# Reading the RimI Surface: A Nanobody Redesign, One Question at a Time

On one loop of this target, a lysine holds out a positive charge. Close by, a helix offers two neighbouring acids, and between them lies a greasy patch lined by a phenylalanine and an isoleucine. A good binder has to answer all three. The target is the ribosomal protein S18 acetylase RimI from Eubacteriales, an enzyme that acetylates a protein of the small ribosomal subunit. The binder is a nanobody, a single antibody domain that usually grips with three loops, CDR1, CDR2 and CDR3.

Every structure and outcome here is computed, and none has been tested at the bench.

Target sequence: MKLMLKHLSSCYKVKQILEEDIWDVYILCKGNPTYYIYMKSEPTIENVKEDLTAFPPGKAMDDKHFVGFYKENQLIAIMDLIIEYPNNNTIFIGLFMLNKEYQGIGIGTKIINDALNFLKKEGYGCARLGFVKGNLQSEKFWTKNKFIPTGIEVEKENYTVVVMQRDL

Starting nanobody: QVKLQQSGGGLVQPGGSLRLSCAASESLTSRSKMGWYRQAPGNQRELVATINSRGRTKYADSVKGRFTISRDNAKNTVYLQMNNLEPGDTAVYYCNLEREVHGVFPIDYWGQGTQVTVSS

Structure prediction before any mutation:
Amino acid sequence: MKLMLKHLSSCYKVKQILEEDIWDVYILCKGNPTYYIYMKSEPTIENVKEDLTAFPPGKAMDDKHFVGFYKENQLIAIMDLIIEYPNNNTIFIGLFMLNKEYQGIGIGTKIINDALNFLKKEGYGCARLGFVKGNLQSEKFWTKNKFIPTGIEVEKENYTVVVMQRDL
Amino acid sequence: QVKLQQSGGGLVQPGGSLRLSCAASESLTSRSKMGWYRQAPGNQRELVATINSRGRTKYADSVKGRFTISRDNAKNTVYLQMNNLEPGDTAVYYCNLEREVHGVFPIDYWGQGTQVTVSS
């Protein structure tokens, strides 16, 4: 079942990210260097394009919602959601990034709480995500937003991912 | 959804060679890491070799110098050249593709498995 994207935010216009939006997404990603430093990577146009259609095994494009949040036609945040993953009760937040000009003033928390309140009304029981171990900016943001470590960590070649969950 | 189709394998005498192939149903990207694993009867599945998007390889100690992993991005295929095979190399070999989404979202795909038997 597709989500009604406009209900993800009470404050901002929400649209699915399409190929014509790739440049704006890329610029937003470049404004978030800490994310890429911990990943030992850099944002590229090619990676943004790949992310538009990437989803886990057993899911399909209908389960994926890569969306942008807009204030007066300016892209201020992006979020990549996978519904019913890893199980039917769960929403997975694969990515959330806030435009650097809008950081540190509570906008990210508002966006996350509005989105999760809507998803709760849609019947989902929890949200899950991962962040790179050692990234204090991410850890503090998700902890502030009531995400709790699950005890699951995933080791990658160059870093470790900490899995967190918030009950809705 | 990526599918991995394996080919190659079979029966070979000690000292012989085999080449395994694994074709992905979608394009291999700069964030695709591929590898080969094997599972012998009575043992756990173990890493044999990996190759990342930049061509950097990693090998299990037991196969170093005898096995070579390579990838052909134009054909979406990874290969395992196995030389100087020993009876201890007898196992089912599995192709693996790990694709990272946003770096924090692990996506693993596995091939169907290919039997390699080294018999005297």

Residues are numbered straight along each chain, not by an antibody scheme. The lysine is Lys156, the acids are Glu50 and Asp51, and the greasy pair is Phe92 and Ile82. The starting nanobody has no trustworthy modelled placement on the target, so its early contacts are unknown. Each design below is compared with the baseline, the best design so far.

1. How does the design with Ser30Val and Arg31Ser in CDR1, plus His102Lys and Gly103Tyr in CDR3, stack up against the baseline on binding? Prediction: behind it. The baseline stays. Neither the old nor the new side chains can be placed reliably, so the contacts offer no explanation, and four edits at once leave none to single out.

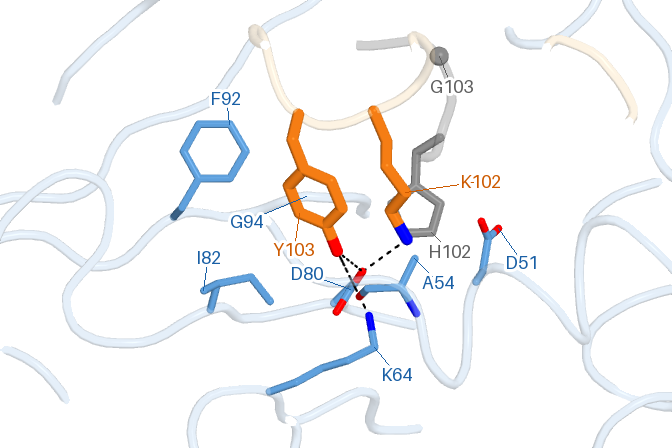
Close-up of His102Lys and Gly103Tyr, with old side chains gray, new ones orange and target residues, including Asp51, Ile82 and Phe92, blue. These views use one predicted model apiece and draw its polar contacts as dashes; only those that persist from model to model count as bonds in the text.

2. What's the binding verdict on Glu100Asp, in CDR3? Prediction: indifferent, with no real change. The baseline keeps Glu100. That residue had no dependable placement before; Asp100 is modelled against Lys156, forming a salt bridge. Both side chains are acidic, which may be why the swap matters so little.

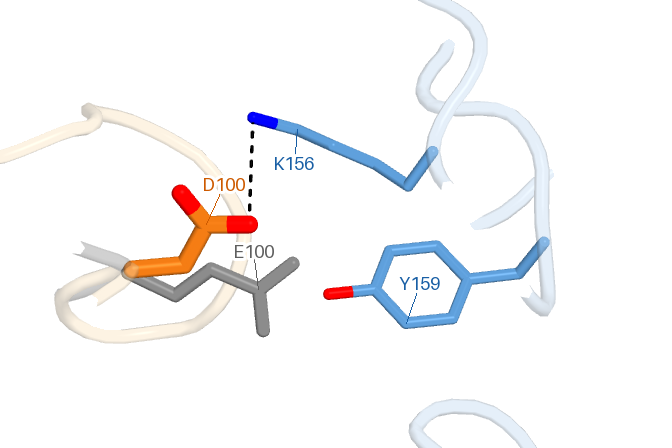
Close-up of Glu100Asp near the target's Lys156 and Tyr159.

3. Does Arg31Leu, in CDR1, enhance binding of the nanobody to the target? Prediction: no, it reduces binding. Arg31 stays in the baseline. Neither side chain has a reliable position, but leucine gives up a positive charge, a plausible handicap on a surface that carries Glu50 and Asp51.

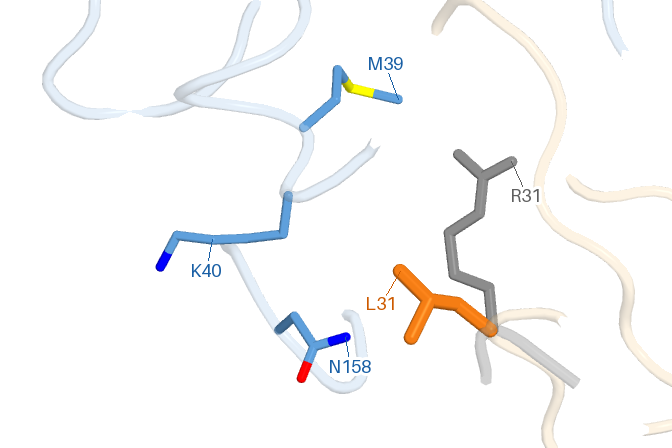
Close-up of Arg31Leu, the old binder laid onto the new pose, with the target's Met39, Lys40 and Asn158.

4. Is His102Trp, in CDR3, a gain or a loss for binding? Prediction: seemingly neither; a wash. His102 remains in the baseline. No firm contacts are available for either residue. Both are aromatic, so the edit may preserve the feature that counts, though that is only an inference.

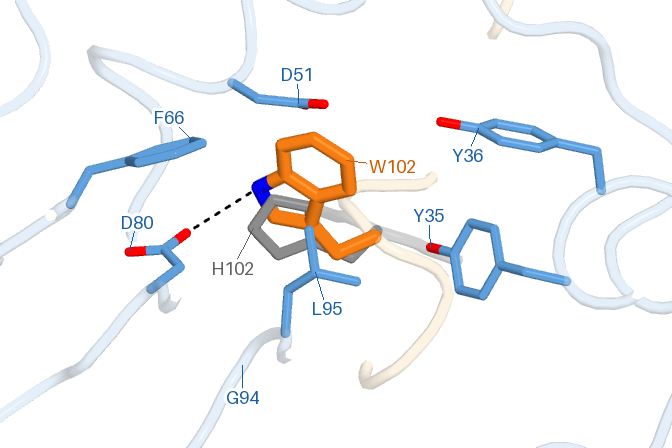
Close-up of His102Trp among target residues including Tyr35, Asp51 and Leu95.

5. If Val104Asn and Pro106Glu were made together in CDR3, would the nanobody lose grip on the target? Prediction: no, its grip would tighten. Both edits enter the baseline. The old residues had no clear placement. Now Asn104 lies against Phe92 and hydrogen-bonds to the backbone of Gly94, while Glu106 forms a salt bridge with Lys156. Opposite charges likely help at Glu106, but the two edits' shares can't be separated.

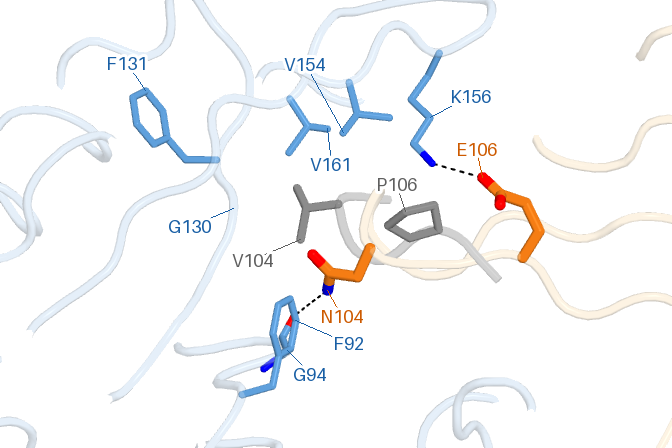
Close-up of Val104Asn and Pro106Glu beside the target's Phe92, Gly94 and Lys156.

6. How does His102Asn, in CDR3, compare with the new baseline? Prediction: behind it. His102 stays. In the baseline it hydrogen-bonds to Tyr35 and Asp51 and packs against both, as well as Leu95. Asn102 has no reliable placement. Asparagine is smaller and lacks the aromatic ring, which may cost it that packing.

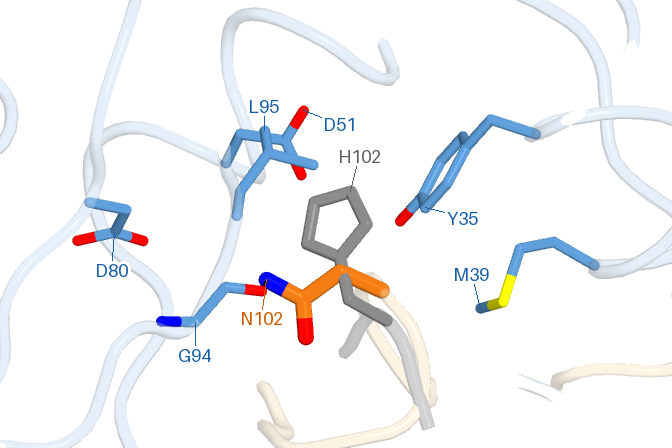
Close-up of His102Asn with the target's Tyr35, Asp51 and Leu95.

7. What's the binding verdict on Asn104Ile with Glu106Asn, both in CDR3? Prediction: unfavorable, with weaker binding. Neither is kept. Ile104 still packs on Phe92, adds Gly130 and makes a backbone hydrogen bond to Lys156, but loses the side-chain bond to Gly94's backbone. Asn106 hydrogen-bonds to Lys156 where Glu106 had a salt bridge. His102 also trades its bonds to Tyr35 and Asp51 for one to Asp80. Losing the charge pair probably hurts, though the edits can't be judged separately.

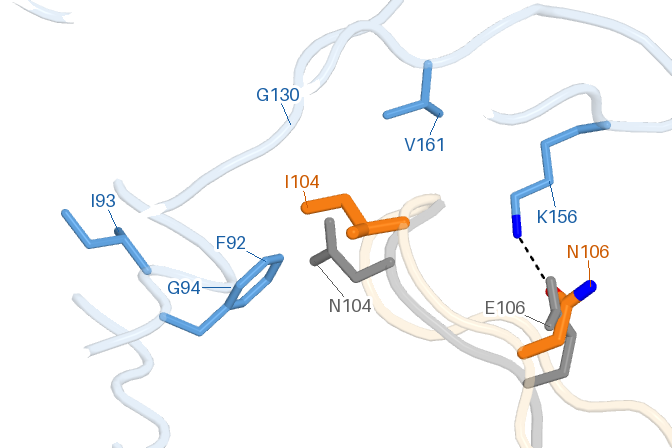
Close-up of Asn104Ile and Glu106Asn near the target's Phe92, Gly130 and Lys156.

8. Does Ser30Asp, in CDR1, enhance binding? Prediction: yes, it does, and Asp30 joins the baseline. Ser30 came near Ser41 without a firm contact. Asp30 packs on Ser41 and hydrogen-bonds to it, to Asn47 and to the backbone of Glu42. A longer, charged side chain seems better able to use this polar corner.

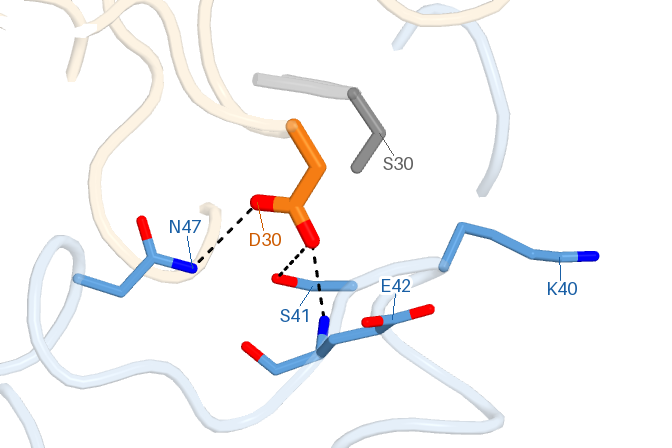
Close-up of Ser30Asp with the target's Ser41, Glu42 and Asn47.

9. Is the pairing of Arg31Asp in CDR1 with Asn104Pro in CDR3 a gain or a loss? Prediction: seemingly a heavy loss. The baseline is unchanged. Arg31 had packed on Asn47 and formed salt bridges with Glu50 and Asp51; Asn104 had held Phe92 and Gly94. Neither replacement has a dependable placement. Putting a negative charge near two acids is a likely problem, but proline's share is unknown.

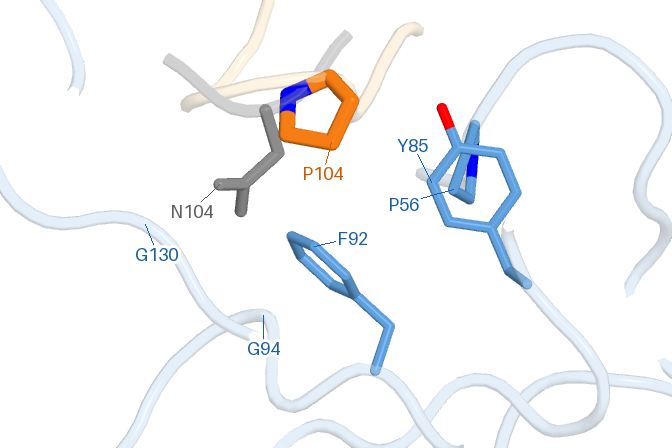
Close-up of Asn104Pro near the target's Phe92, Gly94 and Gly130.

10. If Thr29Ser and Asp30Phe in CDR1, Arg54Ser in CDR2 and Phe105Lys in CDR3 were made together, would the design lose grip? Prediction: yes, its grip would loosen greatly. None is kept. The baseline had Thr29 bonded to Asn47 and Glu50, Asp30 on Ser41, Asn47 and Glu42, Arg54 on the backbone of Lys40, and Phe105 packed among Ala54, Phe55, Pro56 and Ile82. No replacement is placed reliably. A charged lysine probably suits that greasy pocket poorly, but four edits share the result.

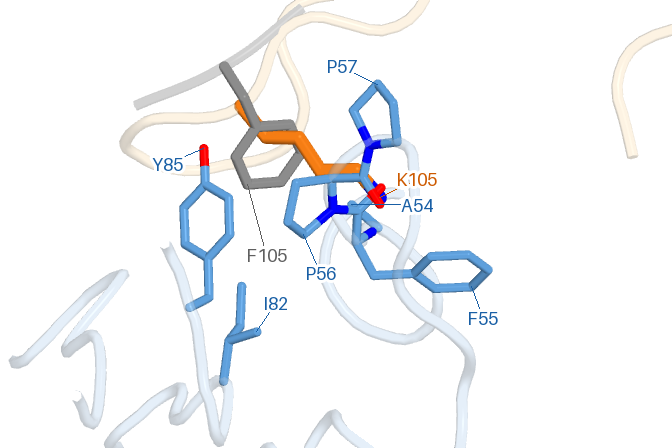
Close-up of Phe105Lys, the variant laid onto the earlier design's pose, with the target's Ala54, Phe55, Pro56 and Ile82.

11. How does His102Asn with Gly103Ile, both in CDR3, stack up against the baseline? Prediction: behind it. Neither is adopted. Ile103 packs on Tyr35, Met39, Phe131, Val132 and Tyr159, where Gly103 had only loose proximity, and its backbone bonds to Tyr35. But Asn102 loses His102's firm contacts, and Arg31 gives up its salt bridge with Glu50. The new greasy packing may not repay those losses.

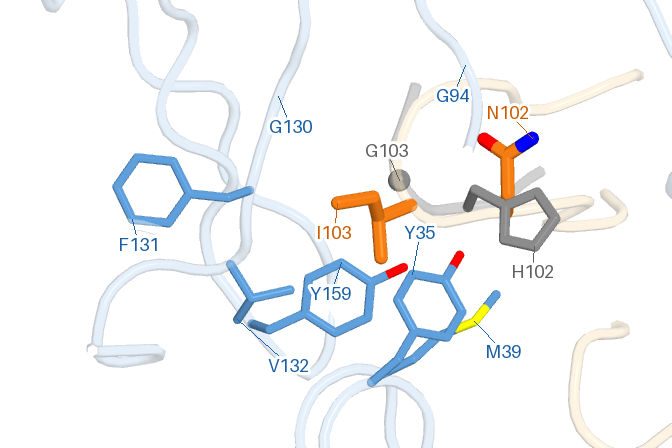
Close-up of His102Asn and Gly103Ile with the target's Tyr35, Met39, Phe131 and Tyr159.

12. What's the verdict when Met34Val in CDR1 and Glu100Thr in CDR3 accompany His102Asn and Gly103Ile? Prediction: favorable, with stronger binding. All four enter the baseline. The pose shifts: Ile103 keeps its broad packing, with backbone bonds to Tyr35 and Tyr159, and Asn102 now bonds to Asp51. Thr100 packs on Met39, replacing Glu100's bond to Tyr159. Position 34 has no steady target contact either way. Compared with the previous design, the added pair makes the difference, but which member matters is unclear.

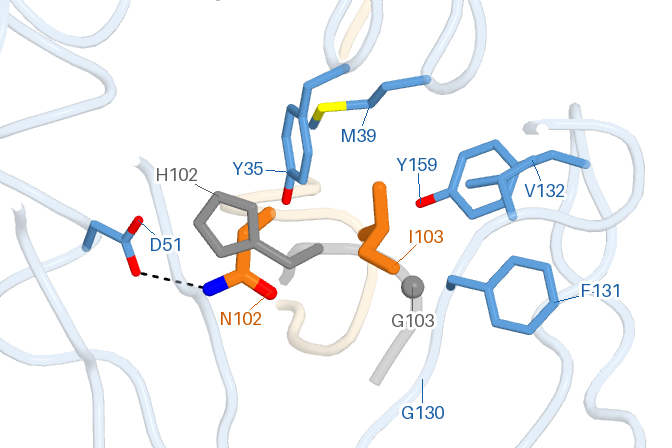
Close-up of Gly103Ile and His102Asn with the target's Tyr35, Asp51, Phe131 and Tyr159.

13. Does Lys58Arg, in CDR2, enhance binding? Prediction: no, binding is unaltered. Lys58 stays. It only hovers near Glu157, and Arg58 makes no steady contact. Both are positively charged, and the position appears to lie at the edge of the action.

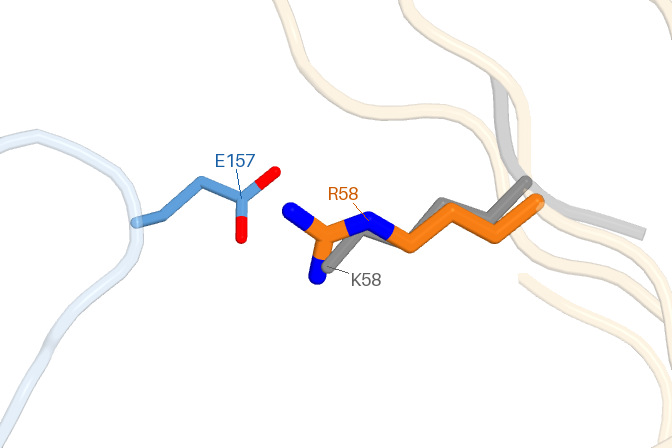
Close-up of Lys58Arg near the target's Glu157.

14. Is Tyr109Gly, in CDR3, a gain or a loss? Prediction: seemingly a severe loss. Tyr109 stays. It had hydrogen-bonded to Glu50, and glycine has no side chain with which to replace that. Arg31 also loses contacts with Ser41, Glu42 and Asn47, while Asp30 gains bonds to the latter two. Here a single edit carries the whole result.

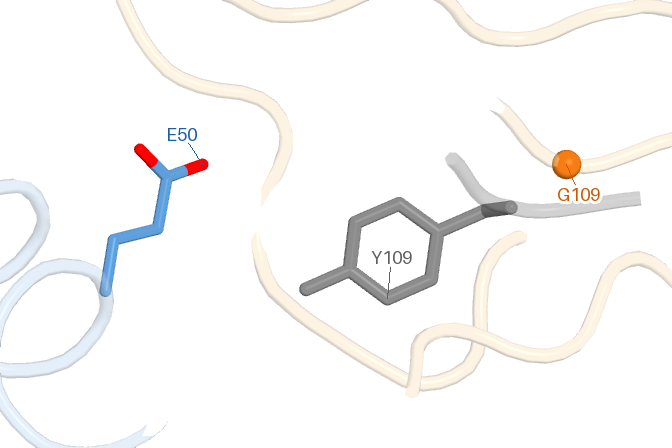
Close-up of Tyr109Gly beside the target's Glu50.

15. If Asp30Thr in CDR1 were combined with Val101Thr, Asn104Asp and Phe105Met in CDR3, would the grip loosen? Prediction: yes, it would. None is kept. Thr30 bonds to Asn158 instead of Ser41; Thr101 keeps Ala54 but leaves Glu50 and Asp51. Asp104 stays on Phe92 and reaches Tyr85, losing its bonds to Gly94 and Lys156. Met105 still packs on Ala54, Pro56 and Ile82 but leaves Phe92. Losing Phe105's aromatic ring may contribute, though the blame can't be divided.

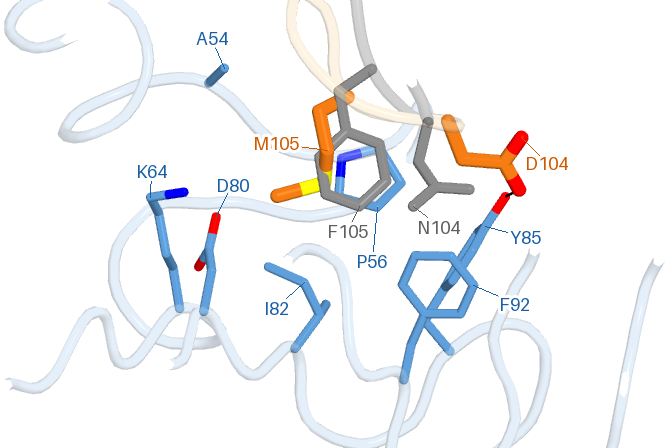
Close-up of Phe105Met and Asn104Asp with the target's Pro56, Ile82, Tyr85 and Phe92.

16. How does Ser32Asp in CDR1 with Asp108Asn in CDR3 compare with the baseline? Prediction: ahead of it. Both edits are carried forward. Yet neither position touches the target steadily before or after, and the one noted change is a loss: Arg99 no longer packs on Glu50. The contacts don't explain this improvement.

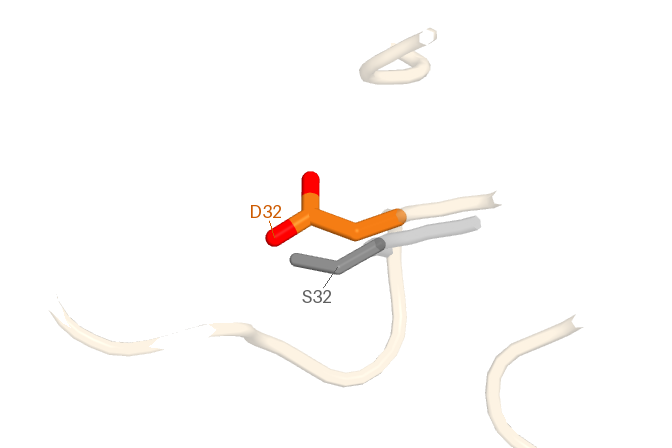
Close-up of Ser32Asp, with no target residue close enough to be drawn.

17. What's the verdict on Asn102Leu, Asn104Val, Phe105Asn and Glu106Asp, all in CDR3? Prediction: strongly unfavorable, with much weaker binding. The baseline stands. It had Asn102 on Asp51, Asn104 on Phe92, Gly94 and Lys156, Phe105 in the greasy patch, and Glu106 paired with Lys156. None of the new residues is placed reliably. Swapping polar for greasy, and greasy for polar, probably mismatches the surface, but the edits can't be ranked.

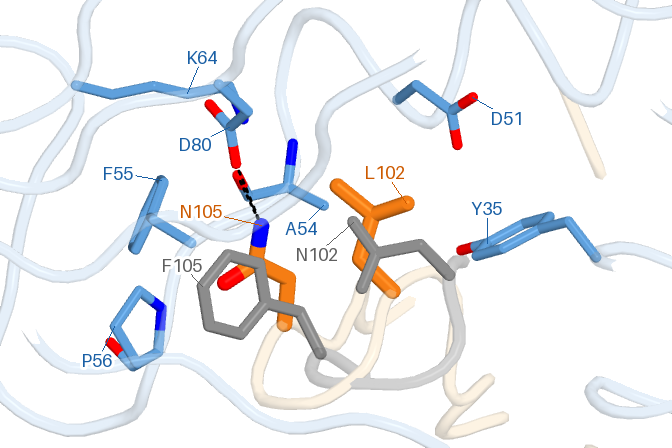
Close-up of Phe105Asn and Asn102Leu with the target's Asp51, Ala54, Phe55 and Pro56.

18. Does Arg31Phe, in CDR1, enhance binding? Prediction: no, it reduces binding. Arg31 stays. It packs on Met39, Ser41 and Asn47 and hydrogen-bonds to Ser41 and the backbone of Glu42; Phe31 finds no steady contact. Asp32 gains contacts with Glu157 and Asn158, but Asp30 loses Ser41. Phenylalanine's lack of charge probably suits this polar area badly.

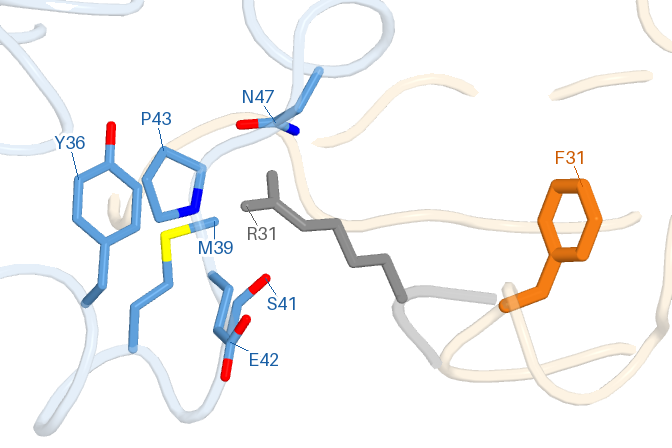
Close-up of Arg31Phe with the target's Met39, Ser41, Glu42 and Asn47.

The overall best is therefore the design that took in Ser32Asp and Asp108Asn. It is predicted to bind far better than the starting nanobody, though its modelled interface earns only moderate confidence.

Final nanobody: QVKLQQSGGGLVQPGGSLRLSCAASESLTDRDKVGWYRQAPGNQRELVATINSRGRTKYADSVKGRFTISRDNAKNTVYLQMNNLEPGDTAVYYCNLERTVNINFEINYWGQGTQVTVSS

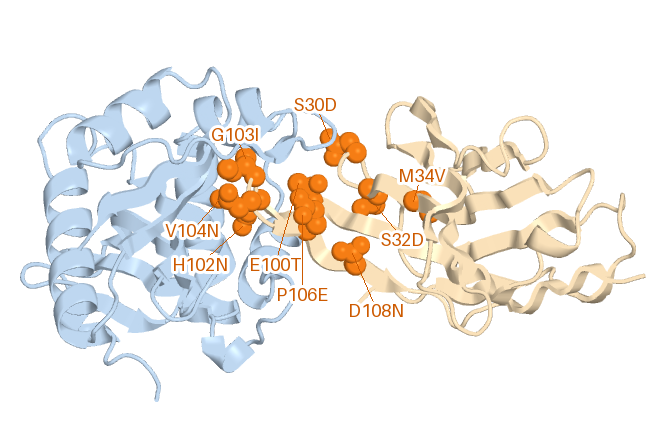
The whole final complex, with the target pale blue, the binder pale orange and the side chains that differ from the start shown as orange spheres.

What does this target want from a binder? The predictions favor a CDR3 that alternates its chemistry. Position 105 wants a large aromatic, Phe105, against Ala54, Pro56, Ile82 and Phe92; lysine, methionine and asparagine all appeared in losing combinations. Position 106 favors Glu106 opposite Lys156, and position 104 favors Asn104 beside Phe92 and Gly94, though their alternatives were never tested alone. Ile103 suits the patch around Tyr35, Met39 and Phe131, but only paid off with the right companions. Asn102 likewise failed alone and worked in company.

In CDR1, the advice for position 31 is firmer: keep arginine, since leucine and phenylalanine each lost on their own. Asp30 suits the polar corner by Ser41. Tyr109 is worth protecting, because glycine alone cost a great deal. Avoid negative charge at position 31, near Glu50 and Asp51, and avoid charged or small polar residues at position 105. Treat Ser32Asp and Asp108Asn as a helpful pair whose reason remains unknown.